Engineer: The target is a DUF6916 family protein from Nocardioides aromaticivorans, possibly just one domain of it: MQWLTHDDFAGRIGETFTVATADGGRVALVLVEATLGPDLGGPGPDGATRHQFALVLDGPDGLGQAVRRVEHGDLGTIDLFLVPIGHGRYEAAFG

The starting binder is a nanobody, numbered sequentially along its chain: DVQLVESGGGLVNPGGSLRLSCAASGRTDYLVYMGWFRQAPGKEREFVVAISFRGYTADAVSLEGRFTISRDNAKNTVYLQINSLRPEDTAVYYCASFSNQVYTGTSMQHLFDYWGQGTLVTVSS

Folding the sequences together gives this model.
């Protein structure tokens, strides 16, 4: 289990995140936005907190919303709730 | 520190419509997604729809577009419009909010930090 913050993503605009699909395939998404939200988020695992933020990832159209396994070379494997926002773009919002 | 209060449930005829409301109070700046789950008798709680703090919606594909969420930021309130009601929609509808936590294998309901007490929707058969 990883507890990630805006800082873990802010320097990674343009980097590729690989998403496993239900059919056993893999889809590349590129991080195009990491944006801070409000100053305070809800409690995470072990009571940790972080500022709210959102990511926008870009790639092929047609992925439905789901909690998806995402891989990145430095950040490892993480599960993200990805929401399609149109035109091959996907939002992951964190609190 | 966040309270979610649902209203608008009741008895409706098949084919009818309802609008549910969820008012948030307290430290509402925590609320990354606000949304709705439902739980029919004897079934697991299932995700219906949510809206992010940026206005993007996530909805369950199986609901065929009959459920629409909207948000009134001035009132810290979200609404669920339910159209073309069917007896299968009978359930307690829960308002919920969450941060998107990174947990391997997490079901949708474990992403939600705050929950309302629920409002009952009954669709006559």
């Amino acid at each position: 289990m990883q507890w990630l913050t805006h800082d873990d993503f802010a320097g990674r605009i343009g980097e590729t995140f690989t998403v496993a699909t239900a059919d056993g395939g893999r889809v590349a998404l590129v991080l195009v936005e990491a944006t801070l939200g409000p100053d305070l988020g809800g409690p995470g695992p072990d009571g940790a907190t972080r500022h709210q933020f959102a990511l926008v990832l870009d790639g092929p159209d047609g992925l439905g919303q789901a909690v998806r396994r995402v891989e990145h070379g430095d950040l490892g494997t993480i599960d993200l709730f990805l929401v399609p926002i149109g035109h091959g773009r996907y939002e992951a919002a964190f609190g | 520190d966040v309270q979610l209060v649902e209203s608008g449930g009741g008895l409706v005829n098949p084919g009818g419509s309802l609008r549910l409301s969820c008012a948030a109070s307290g430290r509402t700046d925590y609320l990354v997604y606000m949304g709705w789950f439902r739980q029919a008798p004897g079934k697991e709680r299932e995700f219906v729809v949510a809206i992010s703090f940026r206005g993007y919606t996530a909805d369950a594909v199986s609901l065929e577009g009959r459920f629409t969420i909207s948000r009134d930021n001035a009132k810290n309130t979200v609404y669920l419009q339910i159209n073309s009601l069917r007896p299968e929609d009978t359930a307690v509808y829960y308002c919920a909010s969450f941060s998107n936590q990174v947990y391997t294998g997490t079901s949708m309901q474990h992403l939600f930090d705050y929950w309302g007490q629920g409002t009952l929707v009954t669709v006559s058969s």

How does it sit?

Analyst: All structures and outcomes here are computed, not measured, and real binding may differ. The binder's three CDR loops cover target strands carrying Phe81, Val83 and Ala93. CDR1 packs there, CDR2 makes polar contacts with target Glu91, and CDR3 stretches from the target's N-terminus to its Val67.

Engineer: The first trial pairs binder mutations Y33F and D113G. How does predicted binding compare?

Analyst: It is comparable. In CDR1, Phe33 packs against target Phe81, Val83 and Ala93 just as tyrosine does, so the hydroxyl seems dispensable in this pose. Position 113 in CDR3 has no steady contact either way. The start remains the working design.

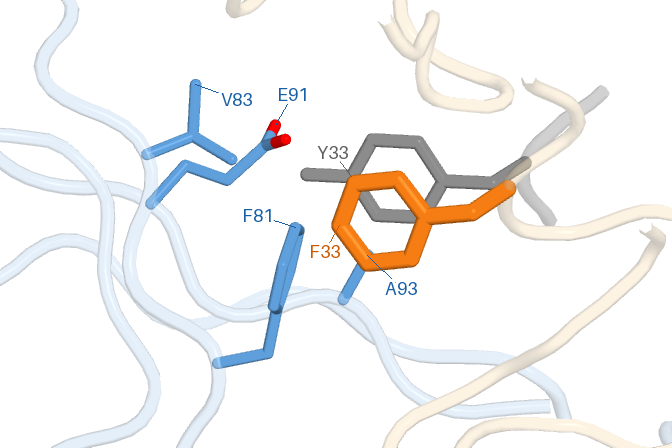
Y33F near target Phe81, Val83, Glu91 and Ala93, with the old side chain gray, the new one orange and target residues blue. Only one of the repeated predictions is pictured each time, with dashes for its possible hydrogen bonds; the text counts only contacts that most of the models share.

Engineer: Do Y33M and Y114F help or hurt?

Analyst: Neither, by prediction. Met33 keeps target Phe81 but loses Val83 and Ala93, while CDR3 position 114 has no steady contact. New contacts elsewhere may compensate. Neither mutation is kept.

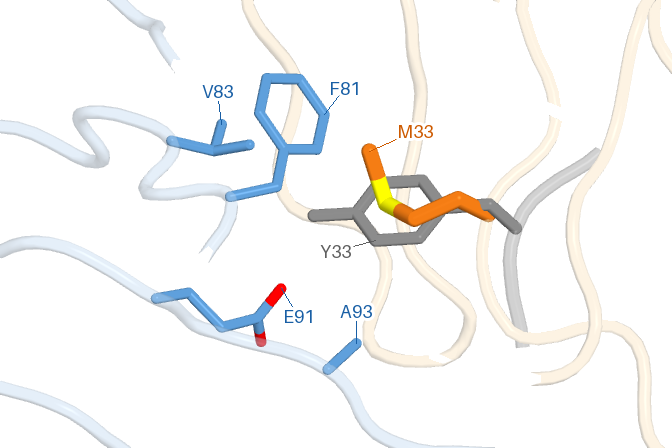
Y33M near target Phe81, Val83, Glu91 and Ala93.

Engineer: Would L31V hurt the modelled grip?

Analyst: No, it should hold steady. Either side chain at this CDR1 position only grazes target Gln52, so little seems to depend on its size. Leucine stays.

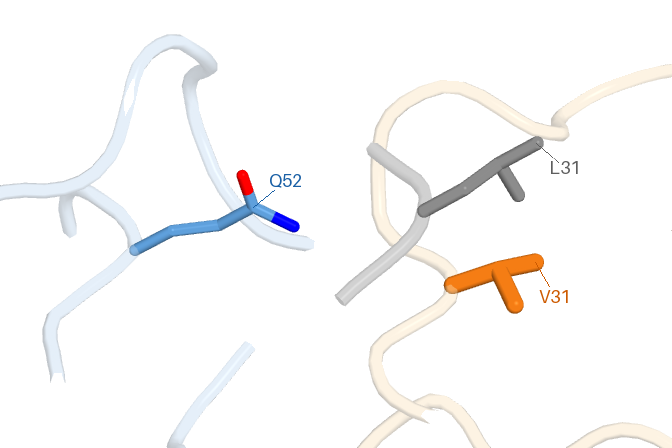
L31V near target Gln52.

Engineer: With Y33F and N100D, should we expect improvement?

Analyst: No, expect no meaningful change. In CDR3, Asp100 forms a salt bridge with target Arg50 but gives up asparagine's hydrogen bonds to the backbone of target Phe81 and Ala93. Phe33 also loses target Ala93. Gains and losses may cancel, and the pair is dropped.

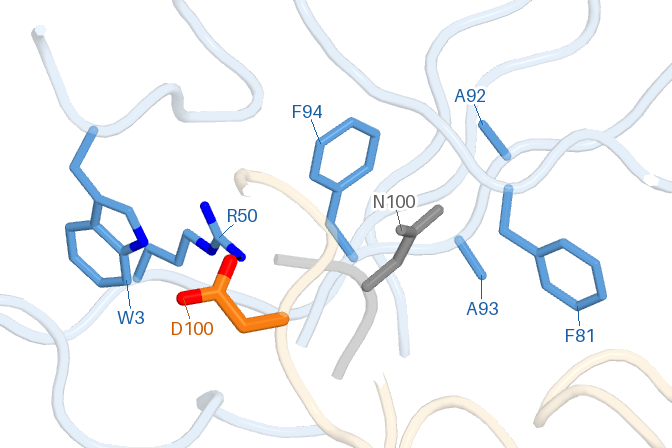
N100D near target Arg50, Phe81, Ala93 and Phe94.

Engineer: Is it true that Y30S leaves predicted binding unaffected?

Analyst: Yes, essentially. Tyr30 in CDR1 bonds through its backbone to target Gln52, whereas serine rests against target Gly41. The exchange looks even, and tyrosine stays.

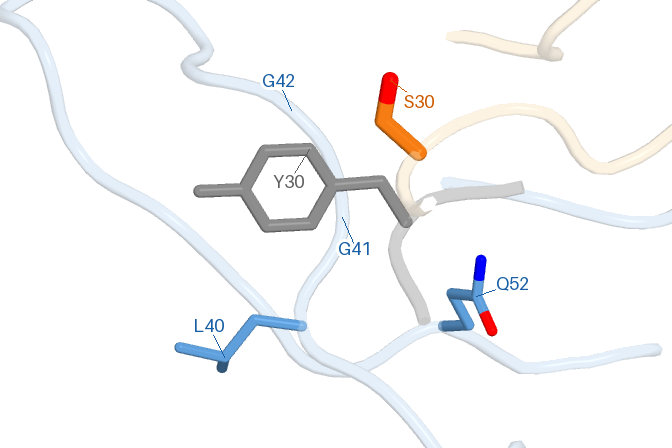
Y30S near target Gly41, Gly42 and Gln52.

Engineer: Would Q101N likely compromise the hold?

Analyst: Unlikely; the hold is predicted to tighten. Gln101 in CDR3 lies against target Trp3. Asparagine instead hydrogen-bonds to the backbone of target Phe81 and Ala93 and packs on both and on Phe94. The shorter amide apparently fits well against these strands. This becomes the working design.

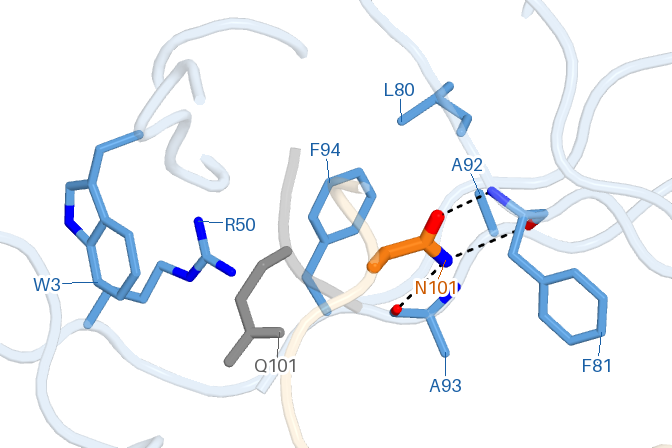
Q101N near target Trp3, Phe81, Ala93 and Phe94.

Engineer: Following M108A, how does the binder compare with that design?

Analyst: It is predicted to bind worse. Met108 in CDR3 packs against target Phe81, while alanine only brushes target Val67, and CDR2 loses contacts with target Gln65. Alanine is probably too short to cover this hydrophobic patch. Methionine stays.

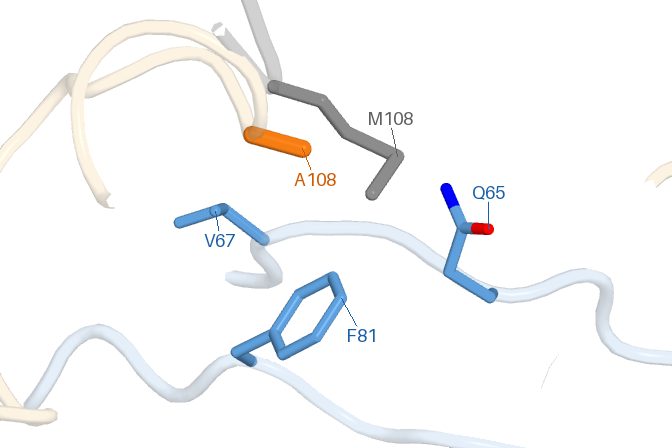
M108A near target Gln65, Val67 and Phe81.

Engineer: Do S52R and F98M help or hurt?

Analyst: They help in the prediction. In CDR2, Arg52 replaces serine's hydrogen bond to target Glu91 with a salt bridge, and packs on that residue and target Ala93. In CDR3, Met98 contacts target Phe81 as phenylalanine does. The pose shifts, bringing framework Phe47 onto target Gln65 and Phe81, while binder Arg54 loses its salt bridge to target Glu33. The new charge pair plausibly contributes, but the credit cannot be divided. Both join the working design.

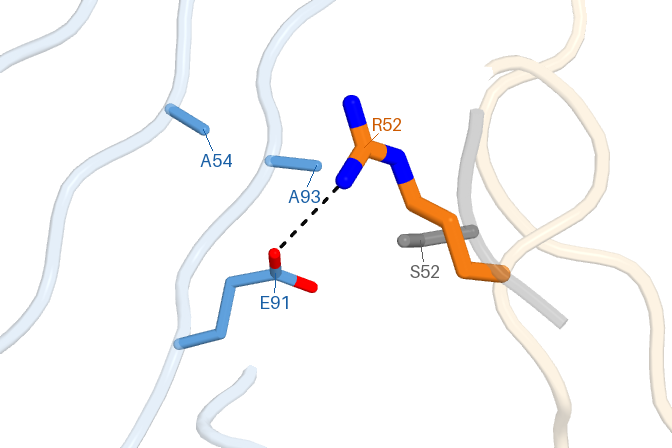
S52R near target Ala54, Glu91 and Ala93.

Engineer: Would Y103G hurt the grip?

Analyst: No, it is expected to improve it. Tyr103 in CDR3 scarcely reaches target Met1 and Asp79. Glycine forms a backbone-to-backbone hydrogen bond with target Asp79, and binder Gly105 bonds to that residue too. Losing the ring probably lets the loop settle against the strand. Gly103 is carried forward.

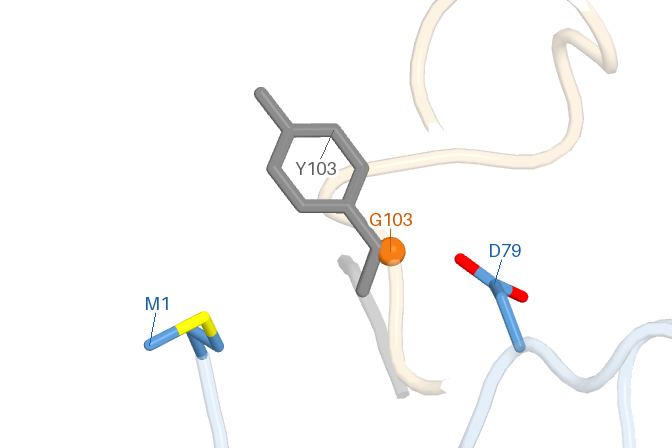
Y103G near target Met1 and Asp79.

Engineer: If we introduce Y33V, should we expect improvement?

Analyst: No, expect a decline. In the current working design, Tyr33 packs on target Phe81, Val83 and Ala93 and also hydrogen-bonds to Glu91 and the Ala93 backbone. Valine retains only Phe81, and the pose shifts. It seems to lack the reach and hydroxyl this site now uses, so tyrosine stays.

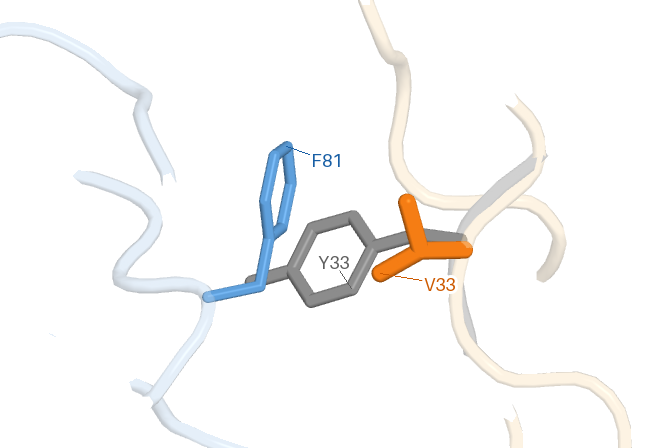
Y33V near target Phe81, with the old binder laid onto the new pose.

Engineer: Is it true that R52H leaves binding unaffected?

Analyst: No, predicted binding drops sharply. His52 still packs on target Glu91 and Ala93, but a hydrogen bond replaces the salt bridge to Glu91. A shorter, mostly neutral side chain may suit that carboxylate less well. Arginine stays.

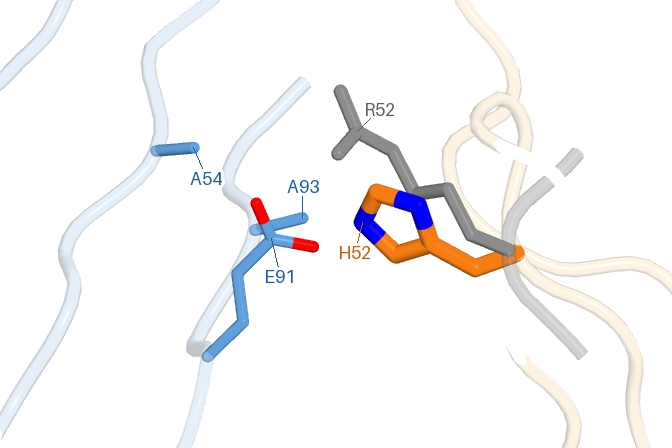
R52H near target Ala54, Glu91 and Ala93.

Engineer: Would Y33L likely compromise the hold?

Analyst: Yes, severely, in the prediction. Leu33 keeps target Phe81 but loses the other packing and tyrosine's hydrogen bonds. Hydrophobic bulk alone appears insufficient, and leucine is dropped.

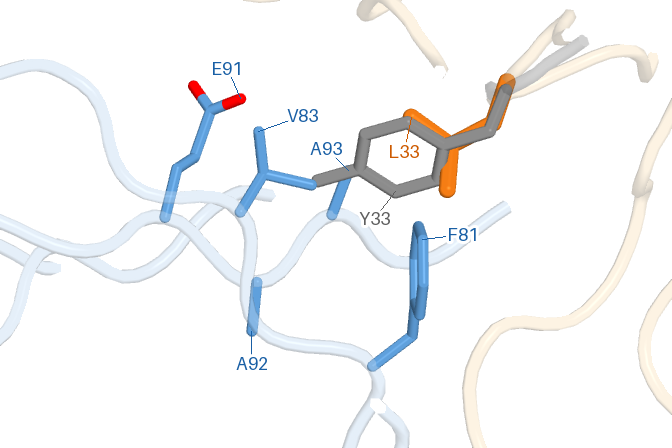
Y33L near target Phe81, Val83, Glu91 and Ala93.

Engineer: How does Y33I compare with the working design?

Analyst: It is predicted to bind far worse. Ile33 likewise holds only target Phe81, and binder Phe47 loses its contact there. The contacts don't explain why isoleucine and leucine fare worse than valine. Tyr33 remains.

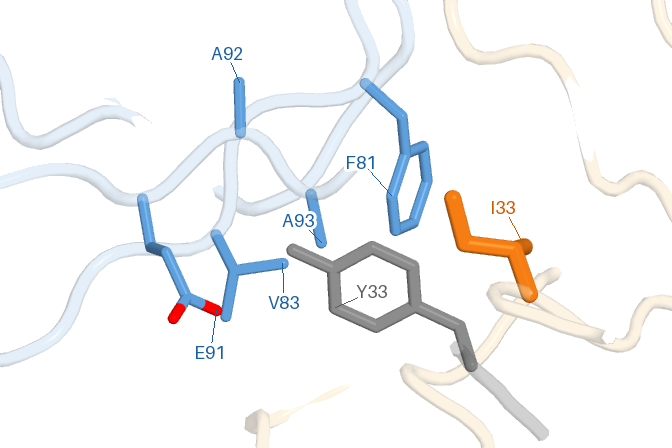
Y33I near target Phe81, Val83, Glu91 and Ala93.

Engineer: Do N100Q and G105R help or hurt?

Analyst: They are predicted to hurt. Asn100 hydrogen-bonds to target Arg50, which the longer glutamine merely skims. In CDR3, Arg105 preserves glycine's backbone bond to target Asp79 but adds no salt bridge. Either mutation could be responsible, and neither is kept.

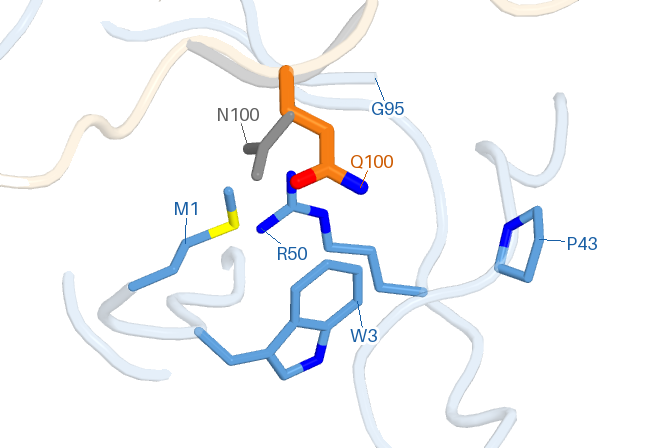
N100Q near target Met1, Trp3, Pro43 and Arg50.

Engineer: Would N101Q hurt the grip?

Analyst: Yes, it is expected to weaken binding greatly. Glutamine keeps the hydrogen bonds to the backbone of target Phe81 and Ala93 and even adds packing. However, binder Val102 loses target Leu4 and Ile78, and binder Val32 loses target Phe94. The extra length may push these neighbours away. Asparagine stays.

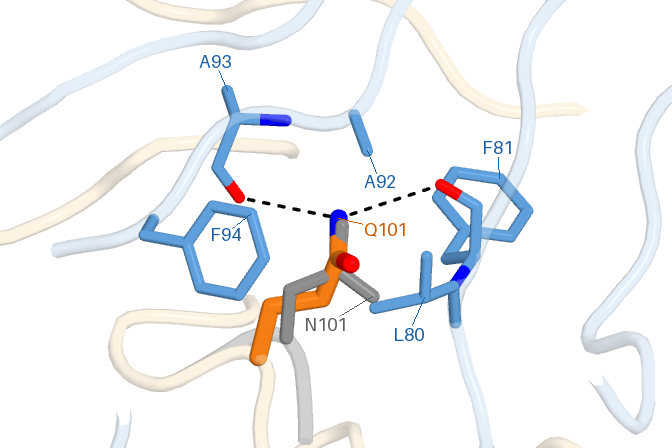
N101Q near target Leu80, Phe81, Ala93 and Phe94.

Engineer: With L111I, should we expect improvement?

Analyst: Yes, improvement is expected. Leu111 in CDR3 packs on target Val67 and Phe81, and isoleucine only on Val67, so the contacts don't account for the gain. Ile111 enters the working design.

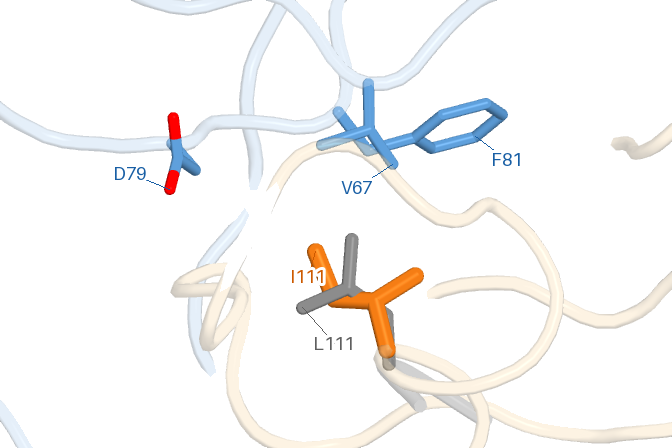
L111I near target Val67, Asp79 and Phe81.

Engineer: Is it true that Y33K leaves binding unaffected?

Analyst: No, predicted binding falls steeply. Lysine yields no reliable pose, so its contacts cannot be read. Putting a charge where tyrosine meets target Phe81 and Val83 is plausibly costly, despite target Glu91 nearby. Tyrosine stays.

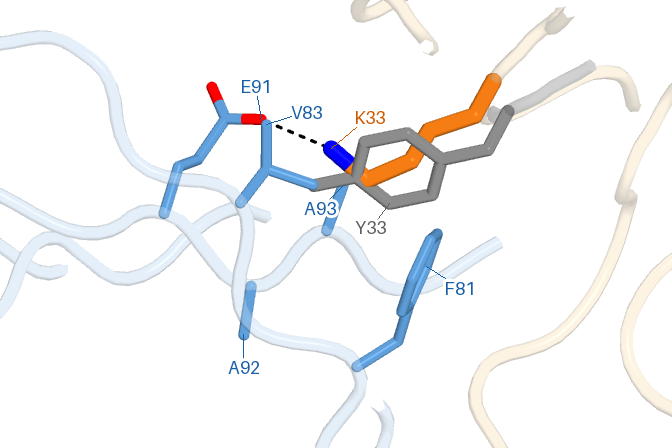
Y33K near target Phe81, Val83, Glu91 and Ala93.

Engineer: Would R52P likely compromise the hold?

Analyst: Yes, the modelled hold weakens. Pro52 hardly meets target Glu91, losing both salt bridge and packing. Yet it suffers less than histidine, so lost contacts cannot be the whole explanation. Arginine stays.

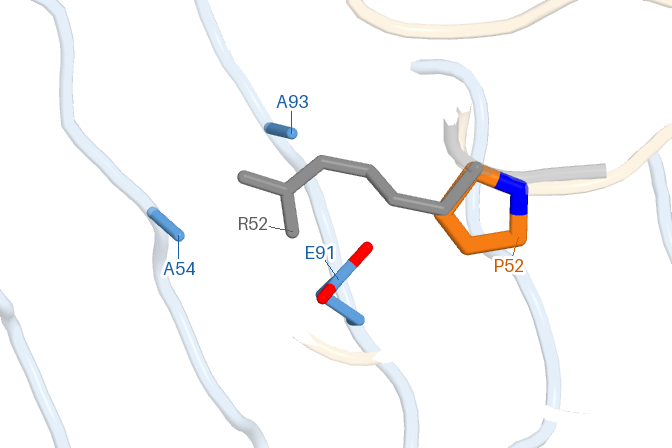
R52P near target Ala54, Glu91 and Ala93.

Engineer: Following Y30L and M108Y, how does the binder compare?

Analyst: It is predicted to bind far worse. Leu30 keeps target Gly41 and Gly42 but loses Pro43. Tyr108 packs on target Val67 and bonds to its backbone, but gives up methionine's contacts with target Ala66 and Phe81. Losing Phe81 echoes M108A, although this trial cannot separate the mutations. Both are dropped.

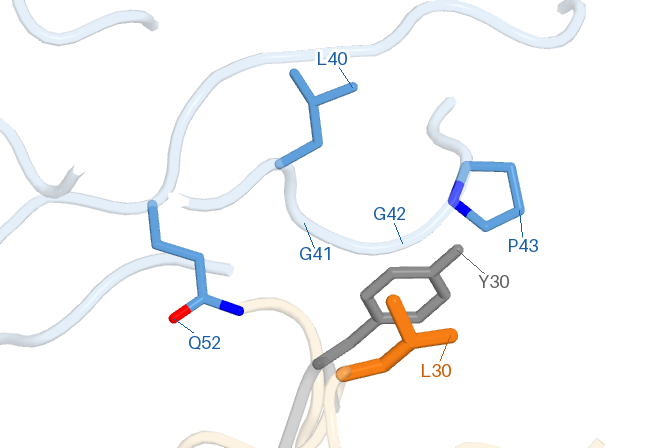
Y30L near target Gly41, Gly42, Pro43 and Gln52.

Engineer: Which design is best overall?

Analyst: The one carrying S52R, F98M, Q101N, Y103G and L111I. It has a confidently modelled interface and is predicted to bind far better than the start.

Its sequence is: DVQLVESGGGLVNPGGSLRLSCAASGRTDYLVYMGWFRQAPGKEREFVVAIRFRGYTADAVSLEGRFTISRDNAKNTVYLQINSLRPEDTAVYYCASMSNNVGTGTSMQHIFDYWGQGTLVTVSS

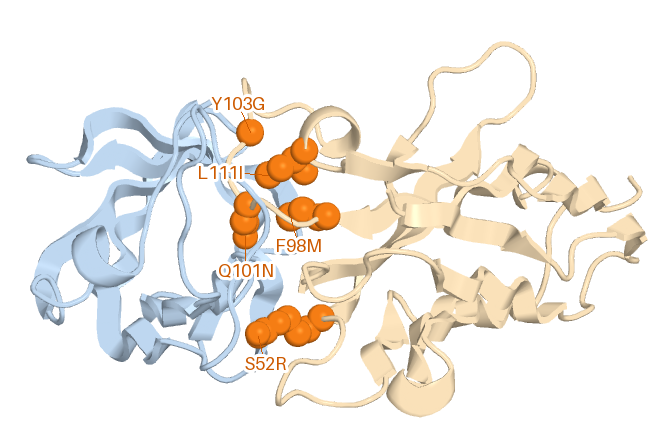
The final complex, with the target pale blue, the binder pale orange and side chains that differ from the start as orange spheres.

Engineer: What does this target want from a binder?

Analyst: The predictions favor hydrophobic cover over target Phe81 and Val67, supplied by binder Phe47, Met98, Met108 and Ile111, with polar anchors around it. In the final pose they favor tyrosine at binder position 33, combining ring packing with hydrogen bonds, and arginine at 52, paired with target Glu91. In CDR3 they favor a short amide at 101 for the backbone of target Phe81 and Ala93, and glycine at 103 beside target Asp79.

They disfavor alanine at binder position 108, glutamine at 101, histidine or proline at 52, and valine, leucine, isoleucine or lysine at 33. Phenylalanine and methionine at 33 appear tolerated in the starting pose but are untested in the final one, so an early tolerance should be rechecked once the binder shifts.